# Fitting a helical minibinder to an HPt domain-containing protein

The target is an HPt domain-containing protein from Nostocales, and the sequence here may be just one domain of it. The site is mostly helical, with an aromatic patch, a polar stretch bearing positive charges, and a small aliphatic patch.

Target sequence: MSDADNSNIEITDSHEILEKLQEIVSQIKAIPNNQIDVSHLNNTEEELQNILPQLQFALFNAQDERNWEQVNKLREAVHECKDTLNSVRAAIIRATIIGIKPANLAEMQKILQEIKSTAKTKSQIEYIIYVLRFMRKLFL

Starting minibinder, 84 residues: MEELSIEEQLEIVDIQERELEGREDRLIRYIRREYRRRRRAGASREEFAAWKTEAEGQLRKVDQEWNYLQRARFILEQLLEEQQ

In silico complex, binder last:
């Protein structure tokens, strides 16, 4: 069995990362616009902060396997995750002072439906990038 | 604080960000080398998982420092705008 490379190493894959991102999106979708507060933003920041090193390790794995297509995509995913974290952090500061932008949240369901409809045409890593990009728009 | 202008405080944040960027780059290169070494050495699943958990914690701590610097920068930039 060629399990030595994989059975000795816990490999985070894009499926698990995507499931976590979809859970974040579902939790935001379930909250009425007028009930989102700073605690929800802080939870989103914490989850993205945990996802970032998982993306970094997926990148290490792709580099070690010399999977250059995935290396390029995972570099982009790490970059997008950092940018989304920056946007969430900026939103936390603004929410402490002025509140969350309701117009972005009102459009959330339409944006989330676009994400679902594109899932069939993208690899899981490309879909991760796509989801992170749309999440950033919610917090601009 | 009281004797430093907002612009001078932003310059200090710039320096701290550049230092943190260097520390992050060195940490990522170190972790990447350890990742390759442990994979090639055939580390047990338990040993690798424990190391990976610790390394992920180190990456999160660096990101936490980025968060503090970014919060400081956002506040200083807002104060500078109000000064104008």
């Amino acid at each position: 069995m060629s399990d030595a490379d994989n059975s000795n190493i816990e490999i985070t894959d894009s499926h698990e990362i995507l499931e976590k991102l979809q859970e974040i999106v579902s939790q935001i979708k379930a909250i009425p616009n007028n009930q989102i507060d700073v605690s929800h933003l802080n939870n989103t920041e914490e989850e993205l902060q945990n996802i970032l090193p998982q993306l970094q390790f997926a990148l290490f794995n792709a580099q070690d396997e010399r999977n250059w297509e995935q290396v390029n995509k995972l570099r982009e995913a790490v970059h997008e995750c950092k940018d989304t974290l920056n946007s969430v952090r900026a939103a936390i500061i603004r929410a402490t002072i002025i509140g969350i932008k309701p117009a972005n949240l009102a459009e959330m369901q339409k944006i989330l439906q676009e994400i679902k409809s594109t899932a069939k045409t993208k690899s899981q890593i490309e879909y991760i990038i796509y989801v992170l990009r749309f999440m950033r728009k919610l917090f601009l | 604080m009281e004797e430093l202008s907002i612009e001078e405080q932003l310059e200090i944040v710039d320096i701290q960000e550049r230092e943190l960027e260097g520390r992050e780059d060195r940490l990522i290169r170190y972790i990447r080398r350890e990742y390759r070494r442990r994979r090639r050495a055939g580390a047990s699943r338990e040993e690798f998982a424990a190391w990976k958990t610790e390394a992920e914690g180190q990456l999160r701590k660096v990101d936490q420092e980025w968060n503090y610097l970014q919060r400081a920068r956002f506040i200083l930039e807002q104060l500078l705008e109000e000064q104008q």

Every complex described here is a computed model, and the binding outcomes are predicted from those models rather than measured.

At the start, binder helix 1 lies across target F57 and F60, while helix 2 runs from target F57 past P53 and R89 to I93. Each variant makes two mutations in the binder and is compared with the working design, meaning the best design so far.

## Around target F57, F60 and P53

The first variant changes R to H at position 32 and Y to R at position 35, and computed binding stays about level. In helix 1, H32 still lies against target F60 and Q63, but its hydrogen bond moves from Q63 to D64. R35 keeps the tyrosine's contacts with target F57, F60 and N61 and adds salt bridges to E10 and D64, while binder R39 loses its hydrogen bond to target N61. Gains and losses may cancel, and the starting sequence remains the working design.

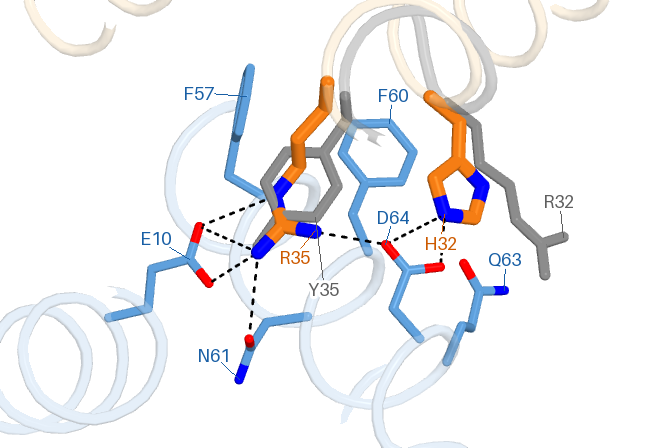
R to H at position 32 and Y to R at position 35, with old side chains gray, new ones orange, and target E10, F57, F60, N61, Q63 and D64 blue. These views use one predicted model apiece and draw its polar contacts as dashes; the text goes by what most predictions agree on, which may be fewer bonds.

Changing A to H at position 43 and R to T at position 60 leaves predicted binding essentially unchanged. H43, in the binder's loop, only grazes target N6. In helix 2, T60 trades the arginine's contacts with target N50 and P53 for Q49, suggesting that a long side chain is dispensable here. Neither mutation is kept.

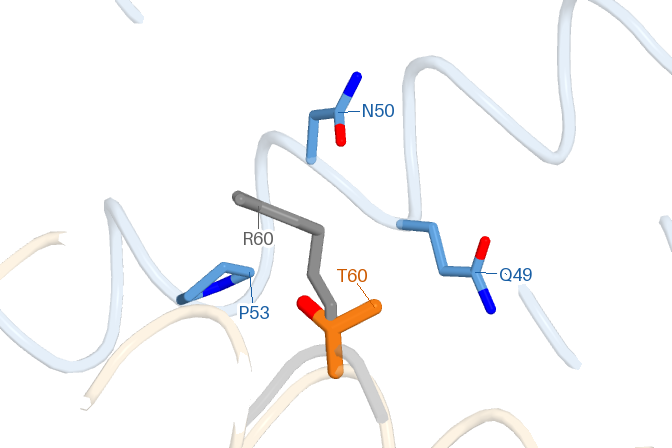
R to T at position 60, with target Q49, N50 and P53.

F to Y at position 48 with K to L at position 52 is predicted to weaken binding. Y48 loses the phenylalanine's faint contact with target I9 and E10. L52 still meets target F57, but the binder shifts and its W51 and A55 come away from that ring. The thinner packing may explain the loss, and the pair is dropped.

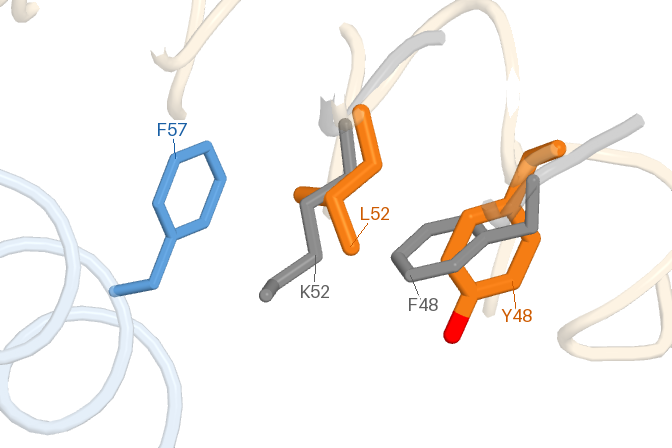
K to L at position 52 and F to Y at position 48, with target F57 and the old binder laid onto the new pose.

With E to K at position 24 and K to I at position 52, computed binding goes down sharply. I52 preserves contact with target F57, whereas K24 in helix 1 loses the glutamate's salt bridge to target K82 and finds no steady partner. Charge reversal is the likelier cause, though it is not tested alone. The working design stands.

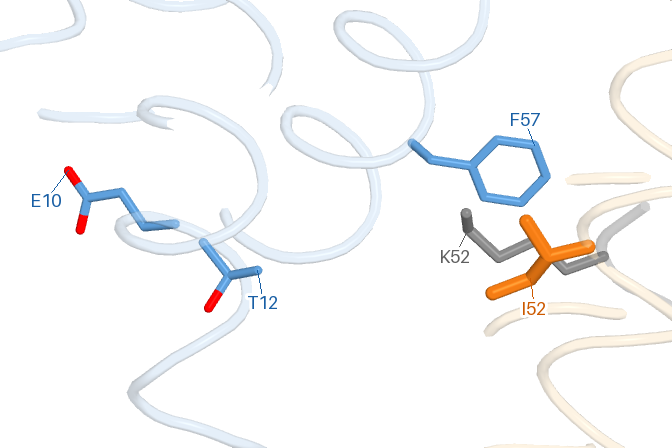
K to I at position 52, with target E10, T12 and F57.

## Along binder helix 2 and its neighbours

The next variant takes W to F at position 51 and F to E at position 74, and the modelled interface deteriorates. F51 touches target F57 as the tryptophan does. At position 74, a ring resting on target I93 gives way to a carboxylate against A90 and I93, nonpolar residues that probably offer a charge little in return for lost water. Both mutations are discarded.

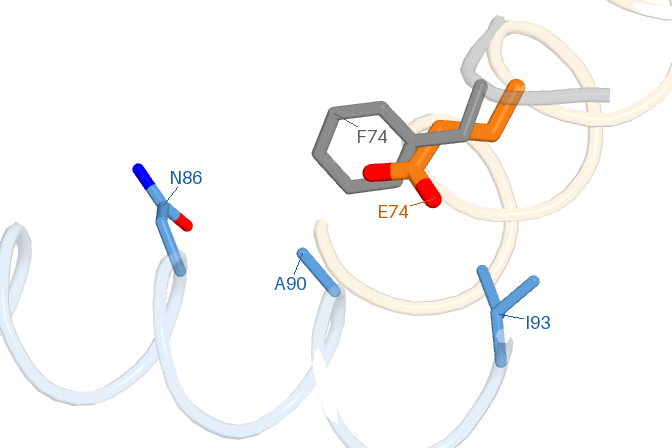
F to E at position 74, with target N86, A90 and I93.

K to W at position 52 plus Q to H at position 64 is predicted to diminish binding. W52 reaches beyond target F57 to P53 and F60, and binder F48 joins it on F57, but binder I31, W51 and A55 all lose that ring. The bulky indole seems to displace useful packing. Position 64 only brushes target Q49 either way, and the variant is set aside.

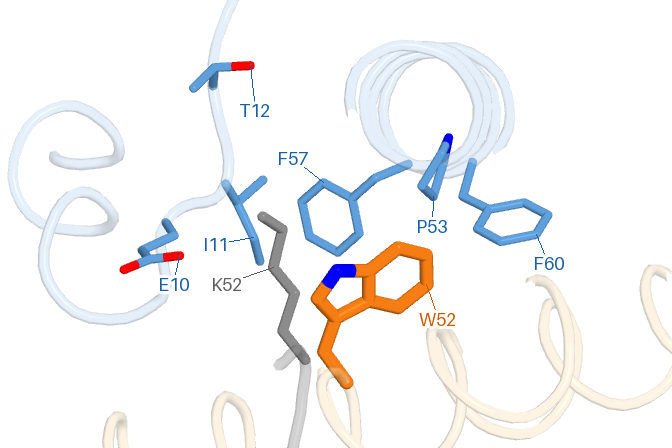
K to W at position 52, with target residues including P53, F57 and F60.

After A to M at position 55 and R to Q at position 60, computed binding holds steady. M55 meets target F57 just as alanine does, and Q60 stays against target P53 while hydrogen bonding to N50. Both appear tolerated, but neither is carried forward.

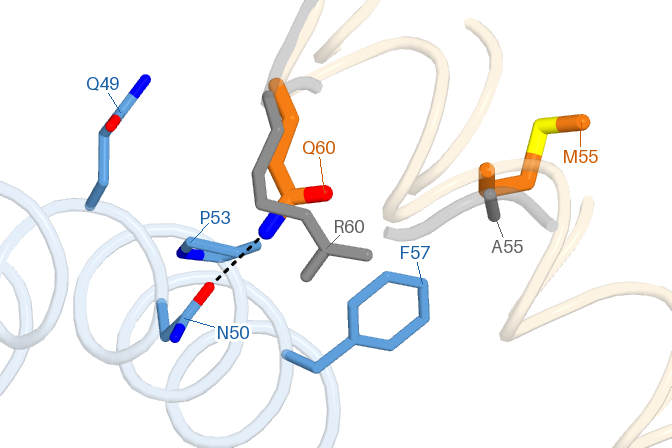
A to M at position 55 and R to Q at position 60, with target Q49, N50, P53 and F57.

R to H at position 32 with Q to F at position 70 is predicted to strengthen binding. Where the glutamine only skims target N86 and R89, F70 settles against both and against A90, plausibly because a flat ring suits the alanine methyl and the arginine's carbon chain. H32 again moves its hydrogen bond from target Q63 to D64, and binder R36 also meets D64. Since H32 earlier belongs to a neutral pair, F70 is the likelier contributor, though neither is isolated. Both enter the working design.

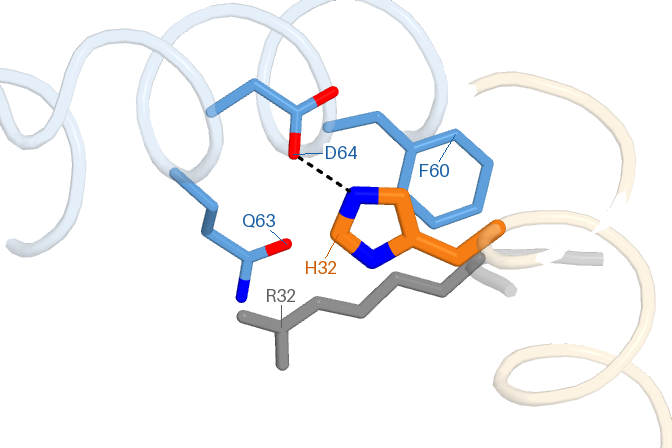
R to H at position 32, with target F60, Q63 and D64.

## The target's N-terminal loop and polar stretch

A to R at position 49 and N to S at position 67 make no appreciable difference to predicted binding. Position 49, previously without a steady partner, gains a salt bridge to target E10, and S67 reproduces the asparagine's hydrogen bonds to target E45 and R89. An ion pair with a loop may be worth little if water competes for it. The working design is unchanged.

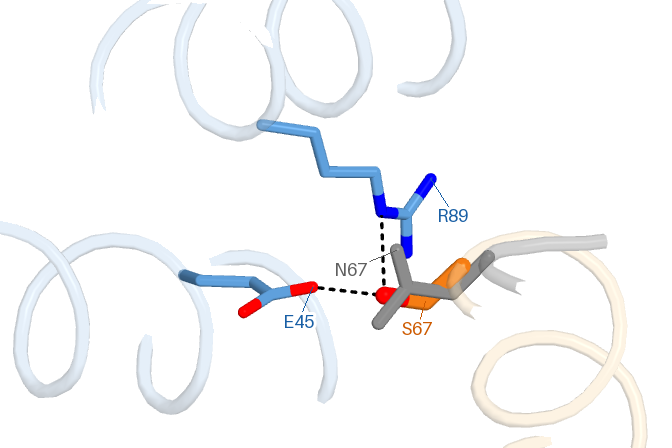
N to S at position 67, with target E45 and R89.

With E to V at position 24 and F to L at position 48, the modelled interface deteriorates severely. In the working design, E24 pairs with target K82 and F48 rests on target I9. The variant cannot be placed reliably, so its contacts are unknown, although valine certainly cannot form a salt bridge. It is not kept.

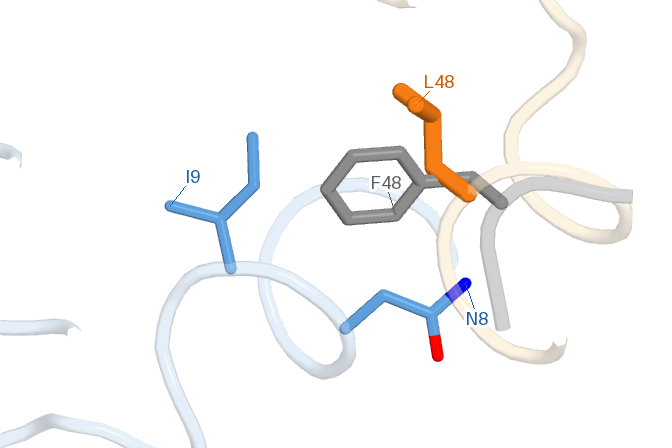
F to L at position 48, with target N8 and I9 and the variant laid onto the earlier design's pose.

F to S at position 48 combined with L to W at position 59 is predicted to weaken binding greatly. S48 lets go of target I9, and W59 lies against target Q49, L52 and P53 instead of the leucine's P53 and Q56. The binder moves, rearranging helix 1 contacts and separating its E24 from target K82. An oversized residue at 59, a lost anchor at 48, or both could be responsible, and both are dropped.

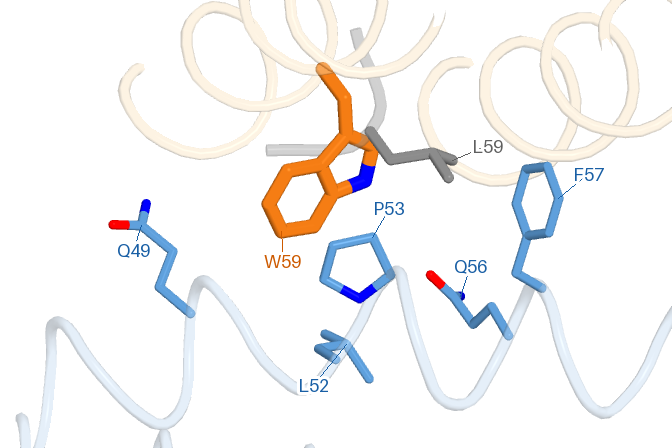
L to W at position 59, with target Q49, L52, P53, Q56 and F57.

For E to R at position 24 and D to V at position 63, computed binding goes down steeply. R24 puts a positive charge beside target K82, replacing attraction with likely repulsion. V63 touches target Q49 and L52 but gives up the aspartate's hydrogen bond to Q49 and salt bridge to R89. Both target charges thus lose their acidic partners, and the variant is rejected.

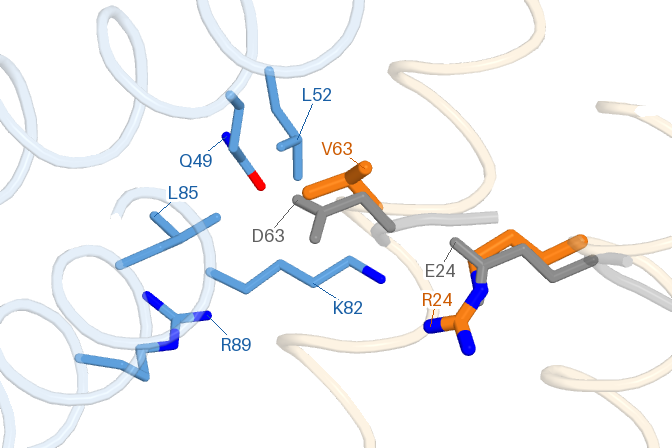
D to V at position 63 and E to R at position 24, with target Q49, L52, K82, L85 and R89.

## Between target Q56 and I93

I to L at position 28 with I to N at position 75 is predicted to boost binding. In helix 1, L28 keeps the isoleucine's contact with target Q56 but leaves F60. N75 lightly brushes target I93, where I75 has no steady contact, and binder F70 and R71 now lie against I93 too. Helix 2 may seat better, but the mutated residues' own contacts do not explain the gain. Both mutations join the working design.

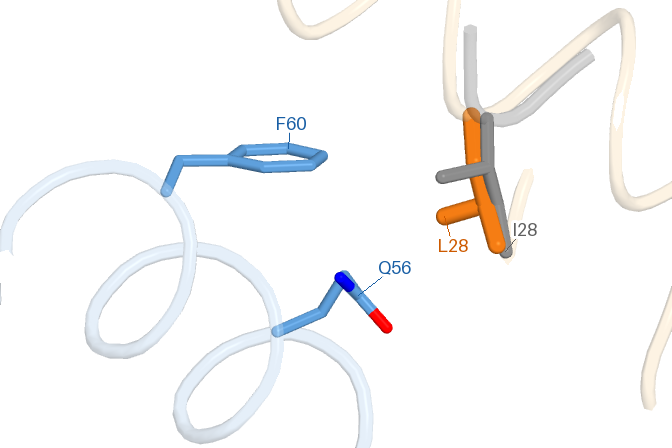
I to L at position 28, with target Q56 and F60.

Changing E to G at position 24 and F to L at position 74 is predicted to diminish binding. Glycine removes the salt bridge to target K82 and generally favors helices less. L74 retains target A90 and I93 but falls short of R94, which the phenylalanine reaches. Either loss could matter, and neither mutation is retained.

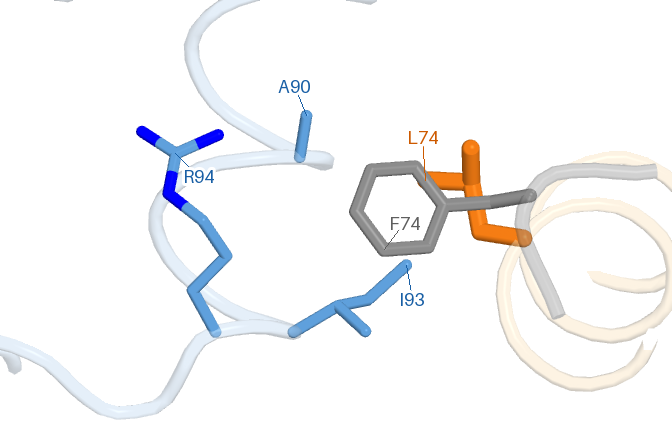
F to L at position 74, with target A90, I93 and R94.

With Y to I at position 35 and R to L at position 71, computed binding goes down. I35 still meets target F57 and F60, and L71 still meets target I93, so the contacts offer no clear explanation. The working design keeps Y35 and R71.

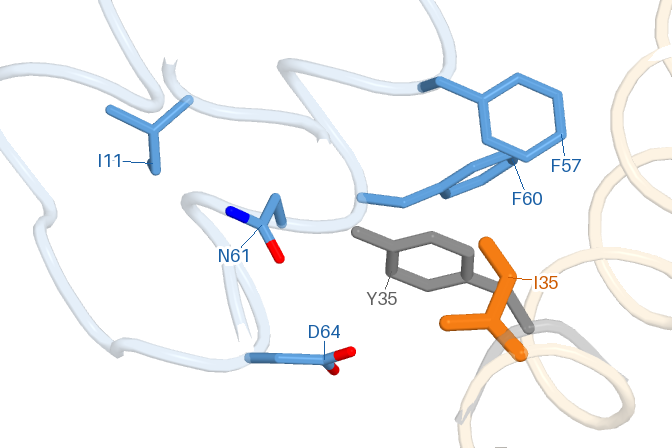
Y to I at position 35, with target I11, F57, F60, N61 and D64.

## Around target R89

L to M at position 28 and D to W at position 63 are predicted to weaken binding substantially. M28 adds target F60 to its contact with Q56. W63 lies against target L52, P53 and Q56, abandoning the polar links to Q49 and R89, while binder L59 loses target P53. Added nonpolar contact apparently cannot replace the charge pairing, and the variant is discarded.

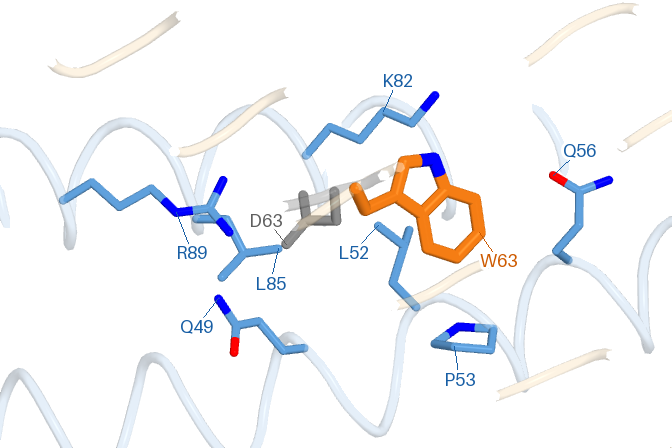
D to W at position 63, with target residues including Q49, L52, P53, Q56 and R89.

After D to E at position 63 and N to S at position 67, the modelled interface deteriorates. The longer E63 forms salt bridges with target K82 and R89 but no longer hydrogen bonds to Q49. S67 hydrogen bonds to target E45 instead of R89. As S67 is tolerated in an earlier pair, the acid's length may matter as well as its charge. Neither is adopted.

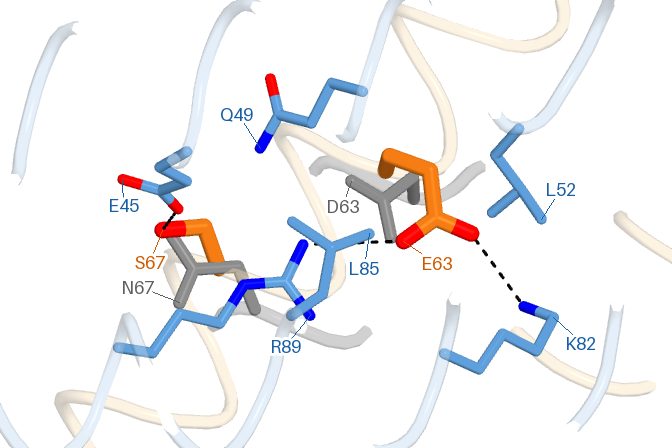
D to E at position 63 and N to S at position 67, with target E45, Q49, L52, K82, L85 and R89.

E to T at position 24 with F to R at position 70 is predicted to diminish binding greatly. T24 loses the salt bridge to target K82. R70 keeps only target N86 from the ring's footprint over N86, R89, A90 and I93, and binder D63 and N67 lose their hydrogen bonds to target Q49 and R89, respectively. Both mutations probably contribute, and the working design stays as it is.

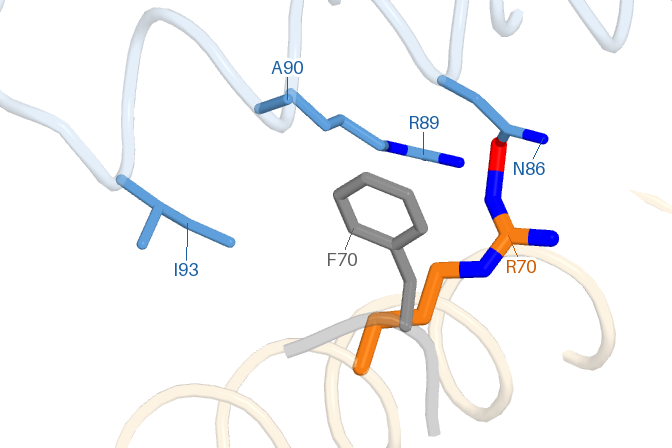
F to R at position 70, with target N86, R89, A90 and I93.

## The whole interface

The best design carries I to L at position 28, R to H at position 32, Q to F at position 70 and I to N at position 75. It is predicted to bind far better than the start, and its interface is modelled with confidence.

Final sequence: MEELSIEEQLEIVDIQERELEGREDRLLRYIHREYRRRRRAGASREEFAAWKTEAEGQLRKVDQEWNYLFRARFNLEQLLEEQQ

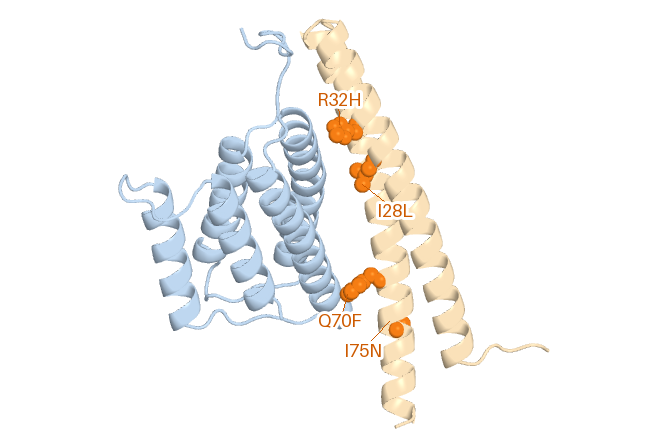
The final complex, with the target pale blue, the binder pale orange, and side chains that differ from the start as orange spheres.

Because mutations come in pairs, preferences at single positions are inferences. The predictions most consistently favor acids opposite the target's positive charges: binder E24 facing target K82, and the short binder D63 facing target R89 and Q49. Every variant that replaces either fares worse.

They also favor aromatic rings at binder positions 70 and 74 over target A90 and I93, with R71 alongside. Around target F57 and F60, they favor keeping binder I31, Y35, W51 and K52, supported by binder F48 on target I9 and binder L59 on target P53. Binder L28, H32 and N75 belong to the favored pairs, while positions 43, 49, 55 and 60 tolerate the changes tried.

The models argue against removing or reversing the two acids, charging positions 70 or 74, and placing tryptophan at 52, 59 or 63, where new contacts come at the expense of established ones.